At the centre of this site stands a tryptophan, held in a target loop directly after an arginine and a proline, so that a large aromatic surface, a positive charge and a rigid nonpolar ring lie side by side. The target was an N-acetylmuramoyl-L-alanine amidase from Bacteroidales, possibly a single domain of it. Such enzymes cleave the bond between the sugar and the peptide of bacterial cell-wall peptidoglycan.

Target sequence: MIEESFPLFTADEEVASERELLKSVEDGPYMQEVKYIIIHCSATRENRDFTVEDLLRCHRQRKFRTIGYHFYIRRSGIITQHRKLKEVGAHCRPWNRCSIGICYEGGLDAEGHPADTRTQEQCEVSTQFRASPFERALFSALNRVLLIN

The binder was a minibinder of 92 residues.

Starting binder sequence: MLKIEAGKLKDGTRVYYVIYEDEFQVLLERPDGIFSSIASFSSREKAEKVIEKVKGMTYEEAKSYLFYVAMKSGDPYAQYHQMISLEEVLEQ

Backbone model:
Amino acid sequence: MIEESFPLFTADEEVASERELLKSVEDGPYMQEVKYIIIHCSATRENRDFTVEDLLRCHRQRKFRTIGYHFYIRRSGIITQHRKLKEVGAHCRPWNRCSIGICYEGGLDAEGHPADTRTQEQCEVSTQFRASPFERALFSALNRVLLIN
Amino acid sequence: MLKIEAGKLKDGTRVYYVIYEDEFQVLLERPDGIFSSIASFSSREKAEKVIEKVKGMTYEEAKSYLFYVAMKSGDPYAQYHQMISLEEVLEQ
């Protein structure tokens, strides 16, 4: 059962209300409706690897059950999935229960300054999937929104 | 969650102040309702100052400012995100 919906999050928010914890248990770990895509960067330098193992270690240090994003996109454009699409993530409060979290590796230049470090492969990731119409729209929107400087 | 309309940017982008427990967010929502930018902070004072700062900017300026200030804030919980409304995108 992947459904300890927020016990690790509430461990960081231990004084968070019992109502929030009880509601998470009652609702289970799954979203009723996915309304948003939320895109993150790993806040790591473009000239250094931040692997799936590194990301997992960081998120477990934060007491997350596993990687909090649904998808992680390496600078090579390789995508790994860490949560099912309807599974609640741990990436952006209070939006976790209604959003898909996608993280791309990068966000800092070689000197550690915020910069648009996206590779062409990261920006073109949607063309590599032949998934459902929903998943194609998700990754097409990702290309348009991976965005920002 | 508390979502407070805090103003508009020069180009019609709406500014929201989102408060959830100990997390304080500046949310910029484009007029199309599809794209939003969010910066999260652990300090109410910081979020409110950022809100006042972005009001004089265009969306692109504010977006870049949010990205920079979140990434360089010294607050390990400060974060920057892009948010896309799936309903609006899928209707395209």

The tryptophan is target W95, and its neighbours are R93 and P94. In the starting model, binder M1, V18, Y20, Q25 and L27 gathered around this loop, while E21, D22 and E23 formed salt bridges with R93. A second region consisted of the target strand Y36 to C41, which binder residues 81 to 86 followed, with backbone hydrogen bonds from Q82 to I39 and from I84 to I37. Binder helix 2 faced target G107, P114 and A115. All structures and outcomes described here were computed, and none has been confirmed by experiment. Mutations were tried in succession, each set on the best design so far, called the parent.

Trial 1 combined V18D, Y20I, D22Y and M83E. Applied to this binder, the set was predicted to be strongly detrimental to binding the target, and the parent was kept. In the parent, V18 touched P94, Y20 lay against R93 and P94, D22 formed a salt bridge with R93, and M83 sat among Y36, I38 and W95. The variant gave no reliable placement, so its new contacts cannot be read. One plausible cost was the negative charge that M83E brought to a largely nonpolar pocket, but the four mutations were not separated.

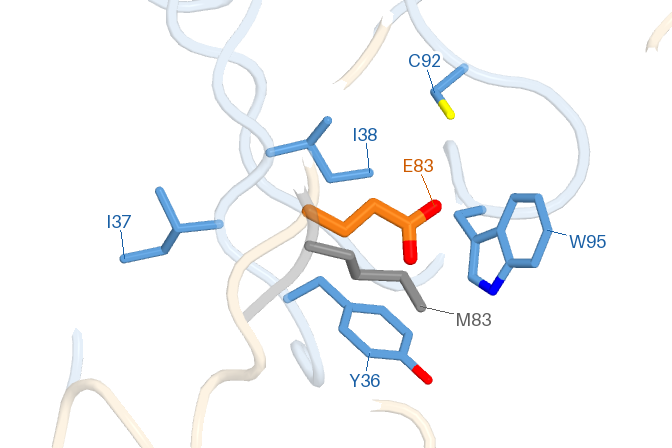
Close-up of M83E, with the old side chain in gray, the new one in orange and target residues Y36, I37, I38, C92 and W95 in blue. Each close-up shows one of several predicted models, with close polar atoms joined by dashes; the text follows the consensus of the predictions, so the two can differ.

Trial 2 combined M1K and K63I. The computed binding call for this pair against the target was a loss, and the parent was kept. M1, in the binder's first loop, had covered P94 and W95. K1 still reached P94 but no longer W95, and it lay close to target R97, so repulsion between like charges may have contributed. On helix 2, K63 had no steady partner, and I63 only grazed N149. Binder M71 also lost its contact with C41.

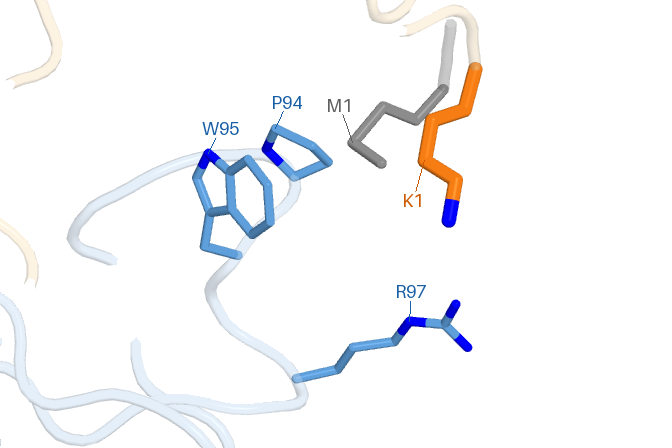
Close-up of M1K, with target residues P94, W95 and R97.

Trial 3 combined Y20H and F35K. The pair was predicted to render the binder about as potent as the parent at binding the target, and it was not carried forward. H20, on strand 2, kept the contact with P94 but lost the one with R93. On strand 4, F35 had rested against V145, whereas K35 found no steady partner. Binder S85 also moved off Y36. Why these losses carried no predicted cost is not evident from the contacts.

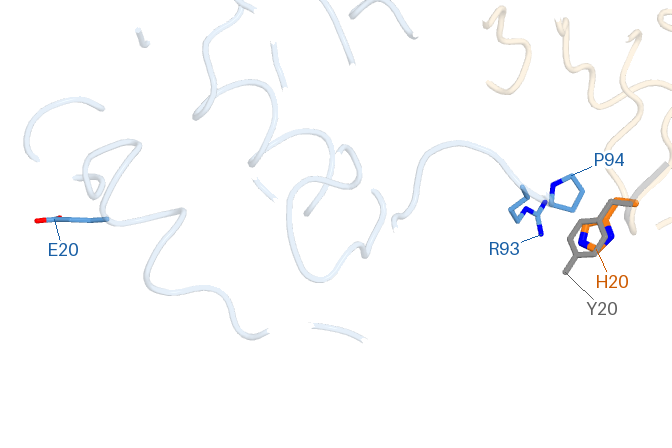
Close-up of Y20H, with target residues E20, R93 and P94.

Trial 4 combined Y20D and E23I. Applied to this binder, the pair was predicted to be beneficial for binding the target, and it became the new parent. D20 kept the contact with P94 and added both a salt bridge and a backbone hydrogen bond to R93. I23, on the neighbouring strand 3, gave up the salt bridge of E23 but still lay against R93. The pair thus moved an acidic group from position 23 to position 20, and the charge match between D20 and R93 may have helped. Binder F67 lost G107, and K72 lost its hydrogen bond to the backbone of G112.

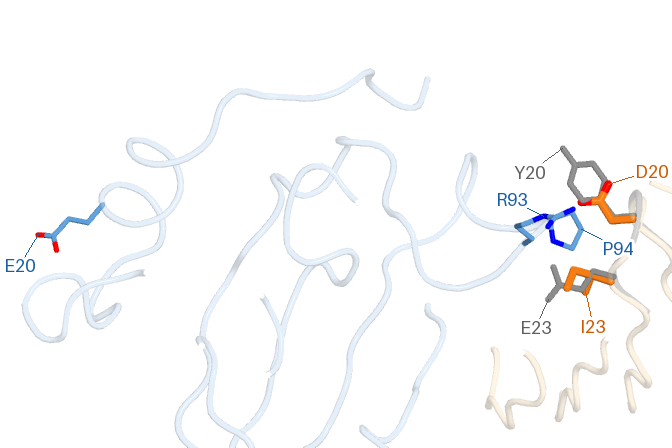
Close-up of Y20D and E23I, with target residues E20, R93 and P94.

Trial 5 combined Y68F and L86M. The computed binding call for this pair against the target was no change, and the parent was kept. F68, on helix 2, held the same contact with P114 as Y68. At the start of helix 3, L86 had touched V34, K35, Y36, I37 and F134. M86 kept K35, Y36 and I37, together with the backbone hydrogen bond to K35, but lost V34 and F134. The similar nonpolar character of leucine and methionine may explain why the exchange was tolerated.

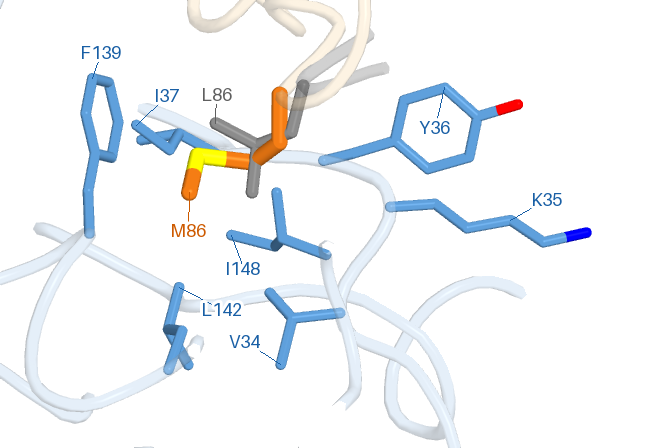
Close-up of L86M, with target residues V34, K35, Y36, I37, F139, L142 and I148.

Trial 6 combined Q25A and L86F. The pair was predicted to render the binder less potent than the parent at binding the target, and the parent was kept. Q25, on strand 3, had made hydrogen bonds to W95 and to the backbone of R93, and A25 made no steady contact at all. F86 retained V34, Y36, I37, F134 and the backbone hydrogen bond to K35. The loss of the polar side chain at position 25 is therefore the more visible change, although the pair was not separated. Binder I38 gained a contact with W95, which did not make up the difference.

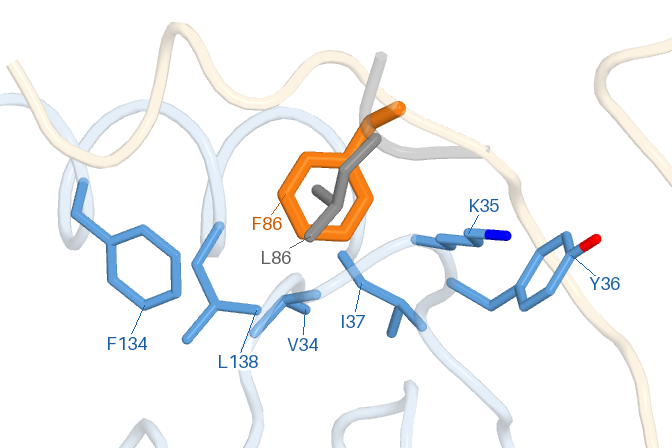
Close-up of L86F, with target residues V34, K35, Y36, I37, F134 and L138.

Trial 7 combined F35L, K63M, F67Y and H81P. Applied to this binder, the set was predicted to be beneficial for binding the target, and it became the new parent. L35 touched L146 as well as V145, M63 grazed I148, and Y67 met P114 and I148 where F67 had met P114 and A115. P81 kept only H40, having lost I38, C92 and the hydrogen bond that H81 made to H40. Elsewhere, Y59 gained L146 and A78 gained A43 and L108, while M71 lost C41, A43 and G107. Additional nonpolar contact with the target's final residues may have helped, but no single mutation can be credited.

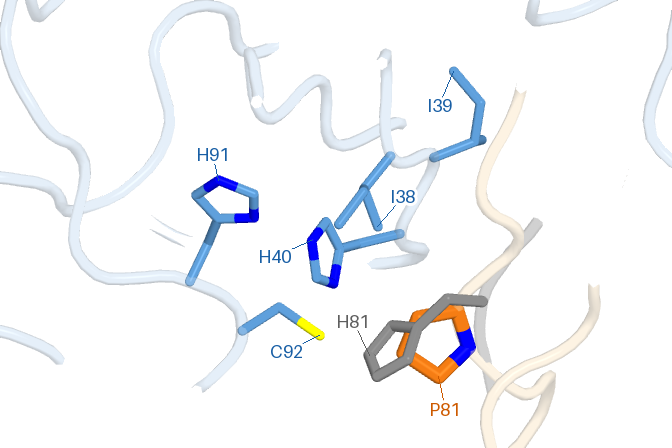
Close-up of H81P, with target residues I38, I39, H40, H91 and C92.

Trial 8 combined D20E and R30F. The computed binding call for this pair against the target was a large loss, and the parent was kept. In this parent D20 rested against P94, its salt bridge with R93 no longer being present, and R30 lay against L146. The variant could not be placed with confidence, so no replacement contacts can be described. Glutamate keeps the charge of aspartate but is longer, and that size may have suited the position poorly; R30F could equally be responsible.

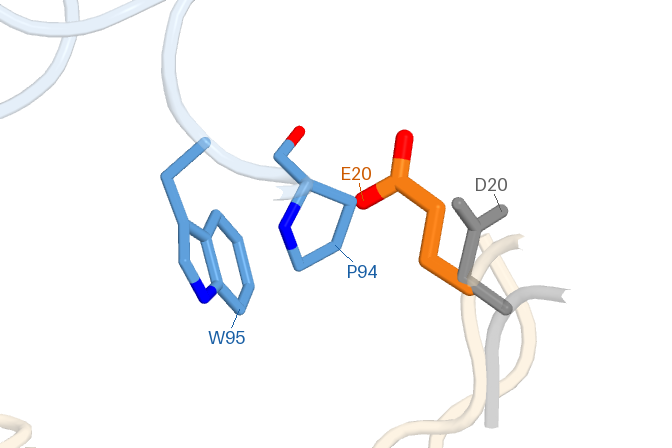
Close-up of D20E, laid onto the earlier design's pose, with target residues P94 and W95.

Trial 9 combined D20N, E21R, R30K and P81M. The set was predicted to render the binder less potent than the parent at binding the target, and the parent was kept. N20 held P94 and gained a hydrogen bond to R93, and M81 recovered contacts with I38, H40 and C92. K30, however, lost L146, as did binder L35 and Y59, and the whole pose shifted. R21 grazed R93, as E21 had, and this meeting of two positive charges may have been unfavourable. New hydrogen bonds from Y67 to the backbones of G107 and A115 did not offset the loss.

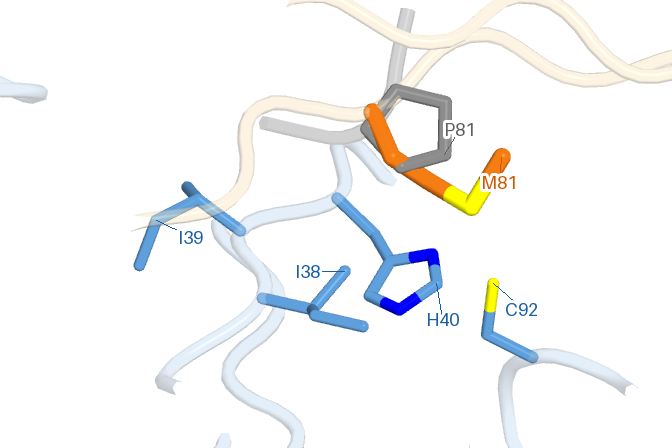
Close-up of P81M, with target residues I38, I39, H40 and C92.

Trial 10 combined I23K, A78L, Q79F and I84L. Applied to this binder, the set was predicted to be strongly detrimental to binding the target, and the parent was kept. Q79, in the loop before strand 5, had touched C41 and L147 and made hydrogen bonds to the backbones of A115 and I148. F79 lost those bonds but met C41, A43, G107, L108 and P114, while L78 was left with P114 alone. K23 still lay against R93, where its positive charge may have been unwelcome. L84 kept its backbone hydrogen bond to I37 but lost R144.

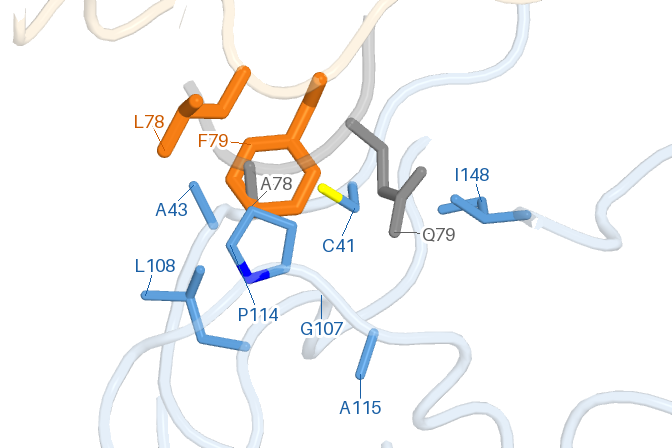
Close-up of Q79F and A78L, with target residues C41, A43, G107, L108, P114, A115 and I148.

Trial 11 combined M1W, V18W, E21W and Q25A. The computed binding call for this set against the target was a large loss, and the parent was kept. W18 covered both P94 and W95, where V18 had touched only W95, but W1 and W21 found no steady partners. A25 met W95 without the hydrogen bonds of Q25. The pose shifted, and A78 lost A43 and L108. The bulk of three added tryptophans may have been hard to accommodate together.

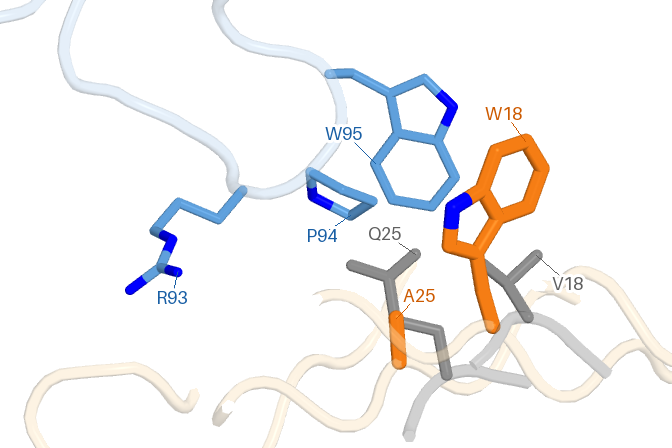
Close-up of V18W and Q25A, with target residues R93, P94 and W95.

Trial 12 combined M1A, I23V, Y80A and L86N. The set was predicted to render the binder far less potent than the parent at binding the target, and the parent was kept. M1 had covered P94 and W95, I23 had lain against R93, Y80 had only grazed I39, and L86 had touched V34, I37 and F134. No trustworthy pose emerged for the variant. A polar asparagine in place of L86 in this nonpolar setting may have been costly, although M1A also removed much of a side chain.

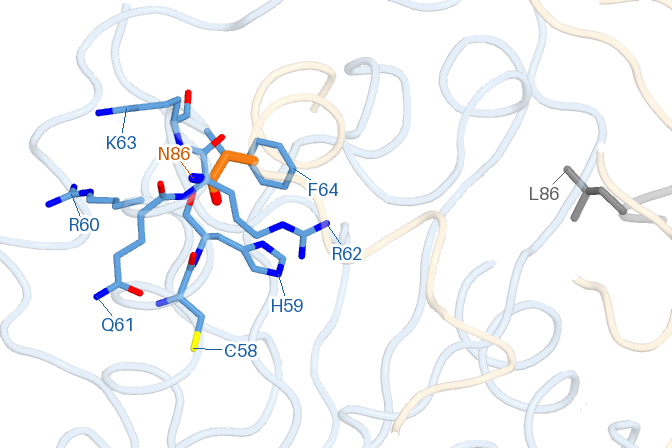
Close-up of L86N, laid onto the earlier design's pose, with target residues C58, H59, R60, Q61, R62, K63 and F64.

Trial 13 combined L35I, Q79L, Y80F and L86Y. Applied to this binder, the set was predicted to be strongly detrimental to binding the target, and the parent was kept. Y86 preserved every contact of L86 and added K35 and Y36. L79, by contrast, kept only C41, losing L147 and both hydrogen bonds, and I35 exchanged V145 and L146 for a slight touch on R144. The loss of polar character at position 79 may have weighed more than the gain at 86, but the set does not prove it.

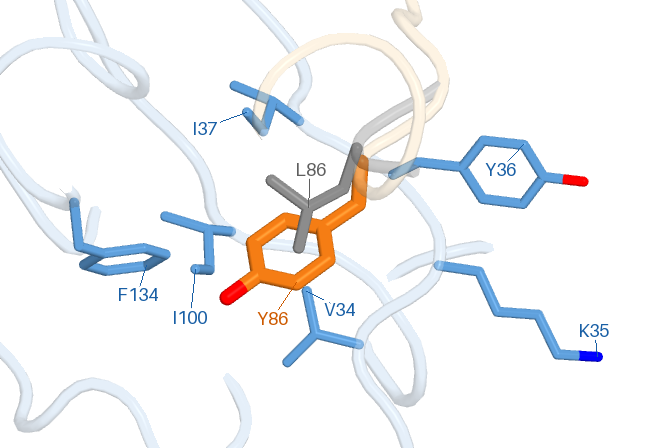
Close-up of L86Y, with the old binder laid onto the new pose and target residues V34, K35, Y36, I37, I100 and F134.

Trial 14 combined V89P and Q92R. The computed binding call for this pair against the target was a large loss, and the parent was kept. V89, on helix 3, had rested against A137 and R144, and Q92 against R144. P89 met E33 instead, R92 grazed the like-charged target K86, and the pose shifted. Proline generally fits poorly within a helix, which may underlie the change. Binder L35 and Y59 both lost L146, while binder I34 gained R144.

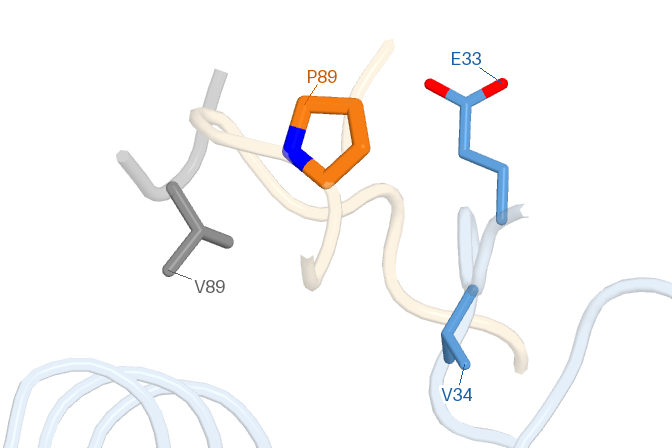
Close-up of V89P, with the old binder laid onto the new pose and target residues E33 and V34.

Trial 15 combined Q25L and Y67F. The pair was predicted to render the binder far less potent than the parent at binding the target, and the parent was kept. L25 lay against P94 and W95 but lost both hydrogen bonds of Q25, and F67 kept P114 but not I148. D20 regained its salt bridge and backbone hydrogen bond to R93, yet the outcome remained poor. The loss of polarity at position 25 may have mattered, though A78 also lost A43 and L108.

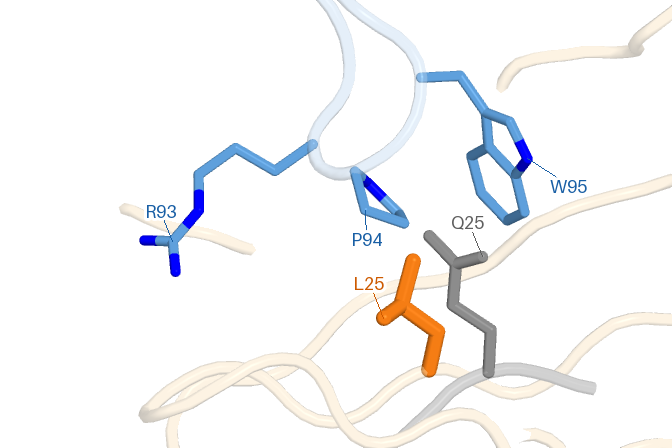
Close-up of Q25L, with target residues R93, P94 and W95.

Trial 16 combined Y67V, Q79W, Q82G and M83V. Applied to this binder, the set was predicted to be strongly detrimental to binding the target, and the parent was kept. The binder adopted a different pose, in which W79 lay among H59, R62, F64, Y69, A90 and H91, far from its former partners. V83 left Y36, I38 and W95 for D116 and Y104. G82 kept the backbone hydrogen bond to I39 but lost V145 and the side-chain bond to the backbone of L146. The size of tryptophan may have prevented the original fit at position 79.

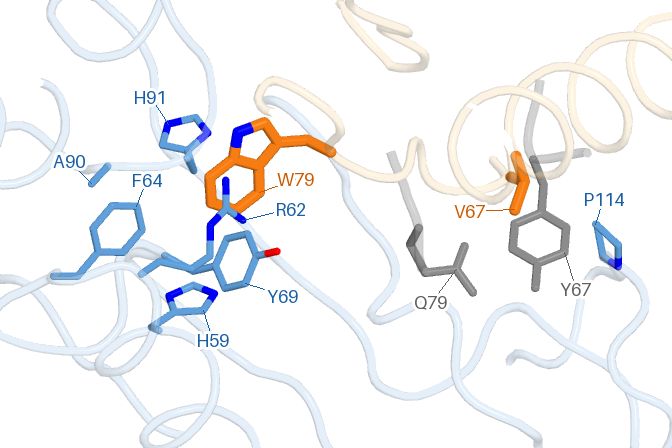
Close-up of Q79W and Y67V, with the old binder laid onto the new pose and target residues H59, R62, F64, Y69, A90, H91 and P114.

The overall best design was therefore the parent established in trial 7, which was predicted to be far better than the starting binder. It differed from the start by Y20D, E23I, F35L, K63M, F67Y and H81P.

Final binder sequence: MLKIEAGKLKDGTRVYYVIDEDIFQVLLERPDGILSSIASFSSREKAEKVIEKVKGMTYEEAMSYLYYVAMKSGDPYAQYPQMISLEEVLEQ

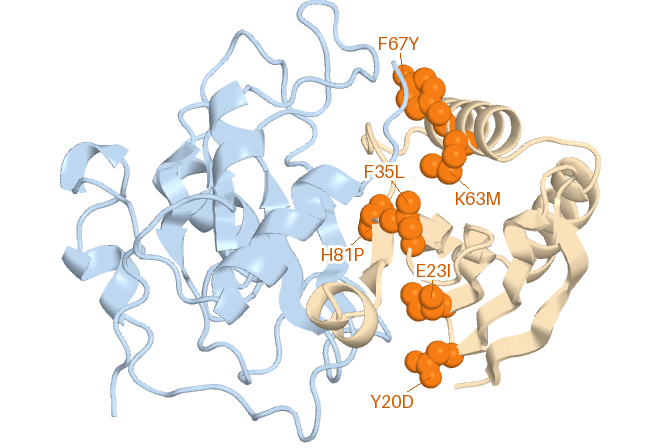
The whole final complex, with the target in pale blue, the binder in pale orange and the side chains that differ from the start as orange spheres.

Taken together, the predictions favor a binder that treats the target's R93, P94 and W95 as a mixed surface. Position 25 appeared to need a polar side chain able to hydrogen-bond: alanine, twice, and leucine all occurred in losing sets. Around it, M1 and V18 supplied nonpolar cover, and neither charged nor very bulky replacements there appeared in a successful set. Aspartate at 20 with isoleucine at 23 was the one combination on this patch that was predicted to help, while D22 kept a salt bridge with R93.

Along the target strand, the predictions favor nonpolar side chains at 83 and 86. Methionine was tolerated at 86, whereas phenylalanine, tyrosine and asparagine there all came in losing sets. Position 79 appeared to favor glutamine, since phenylalanine, leucine and tryptophan each accompanied a large loss. Leucine at 35 and tyrosine at 67, which reached the target's V145, L146, P114 and I148, belonged to the second successful set, but their separate shares remain unknown. The features best avoided are added positive charge near R93 and R97, acidic groups in the pocket of Y36, I38 and W95, and proline in helix 3. Each of these cautions rests on mutations made in combination, and so remains provisional.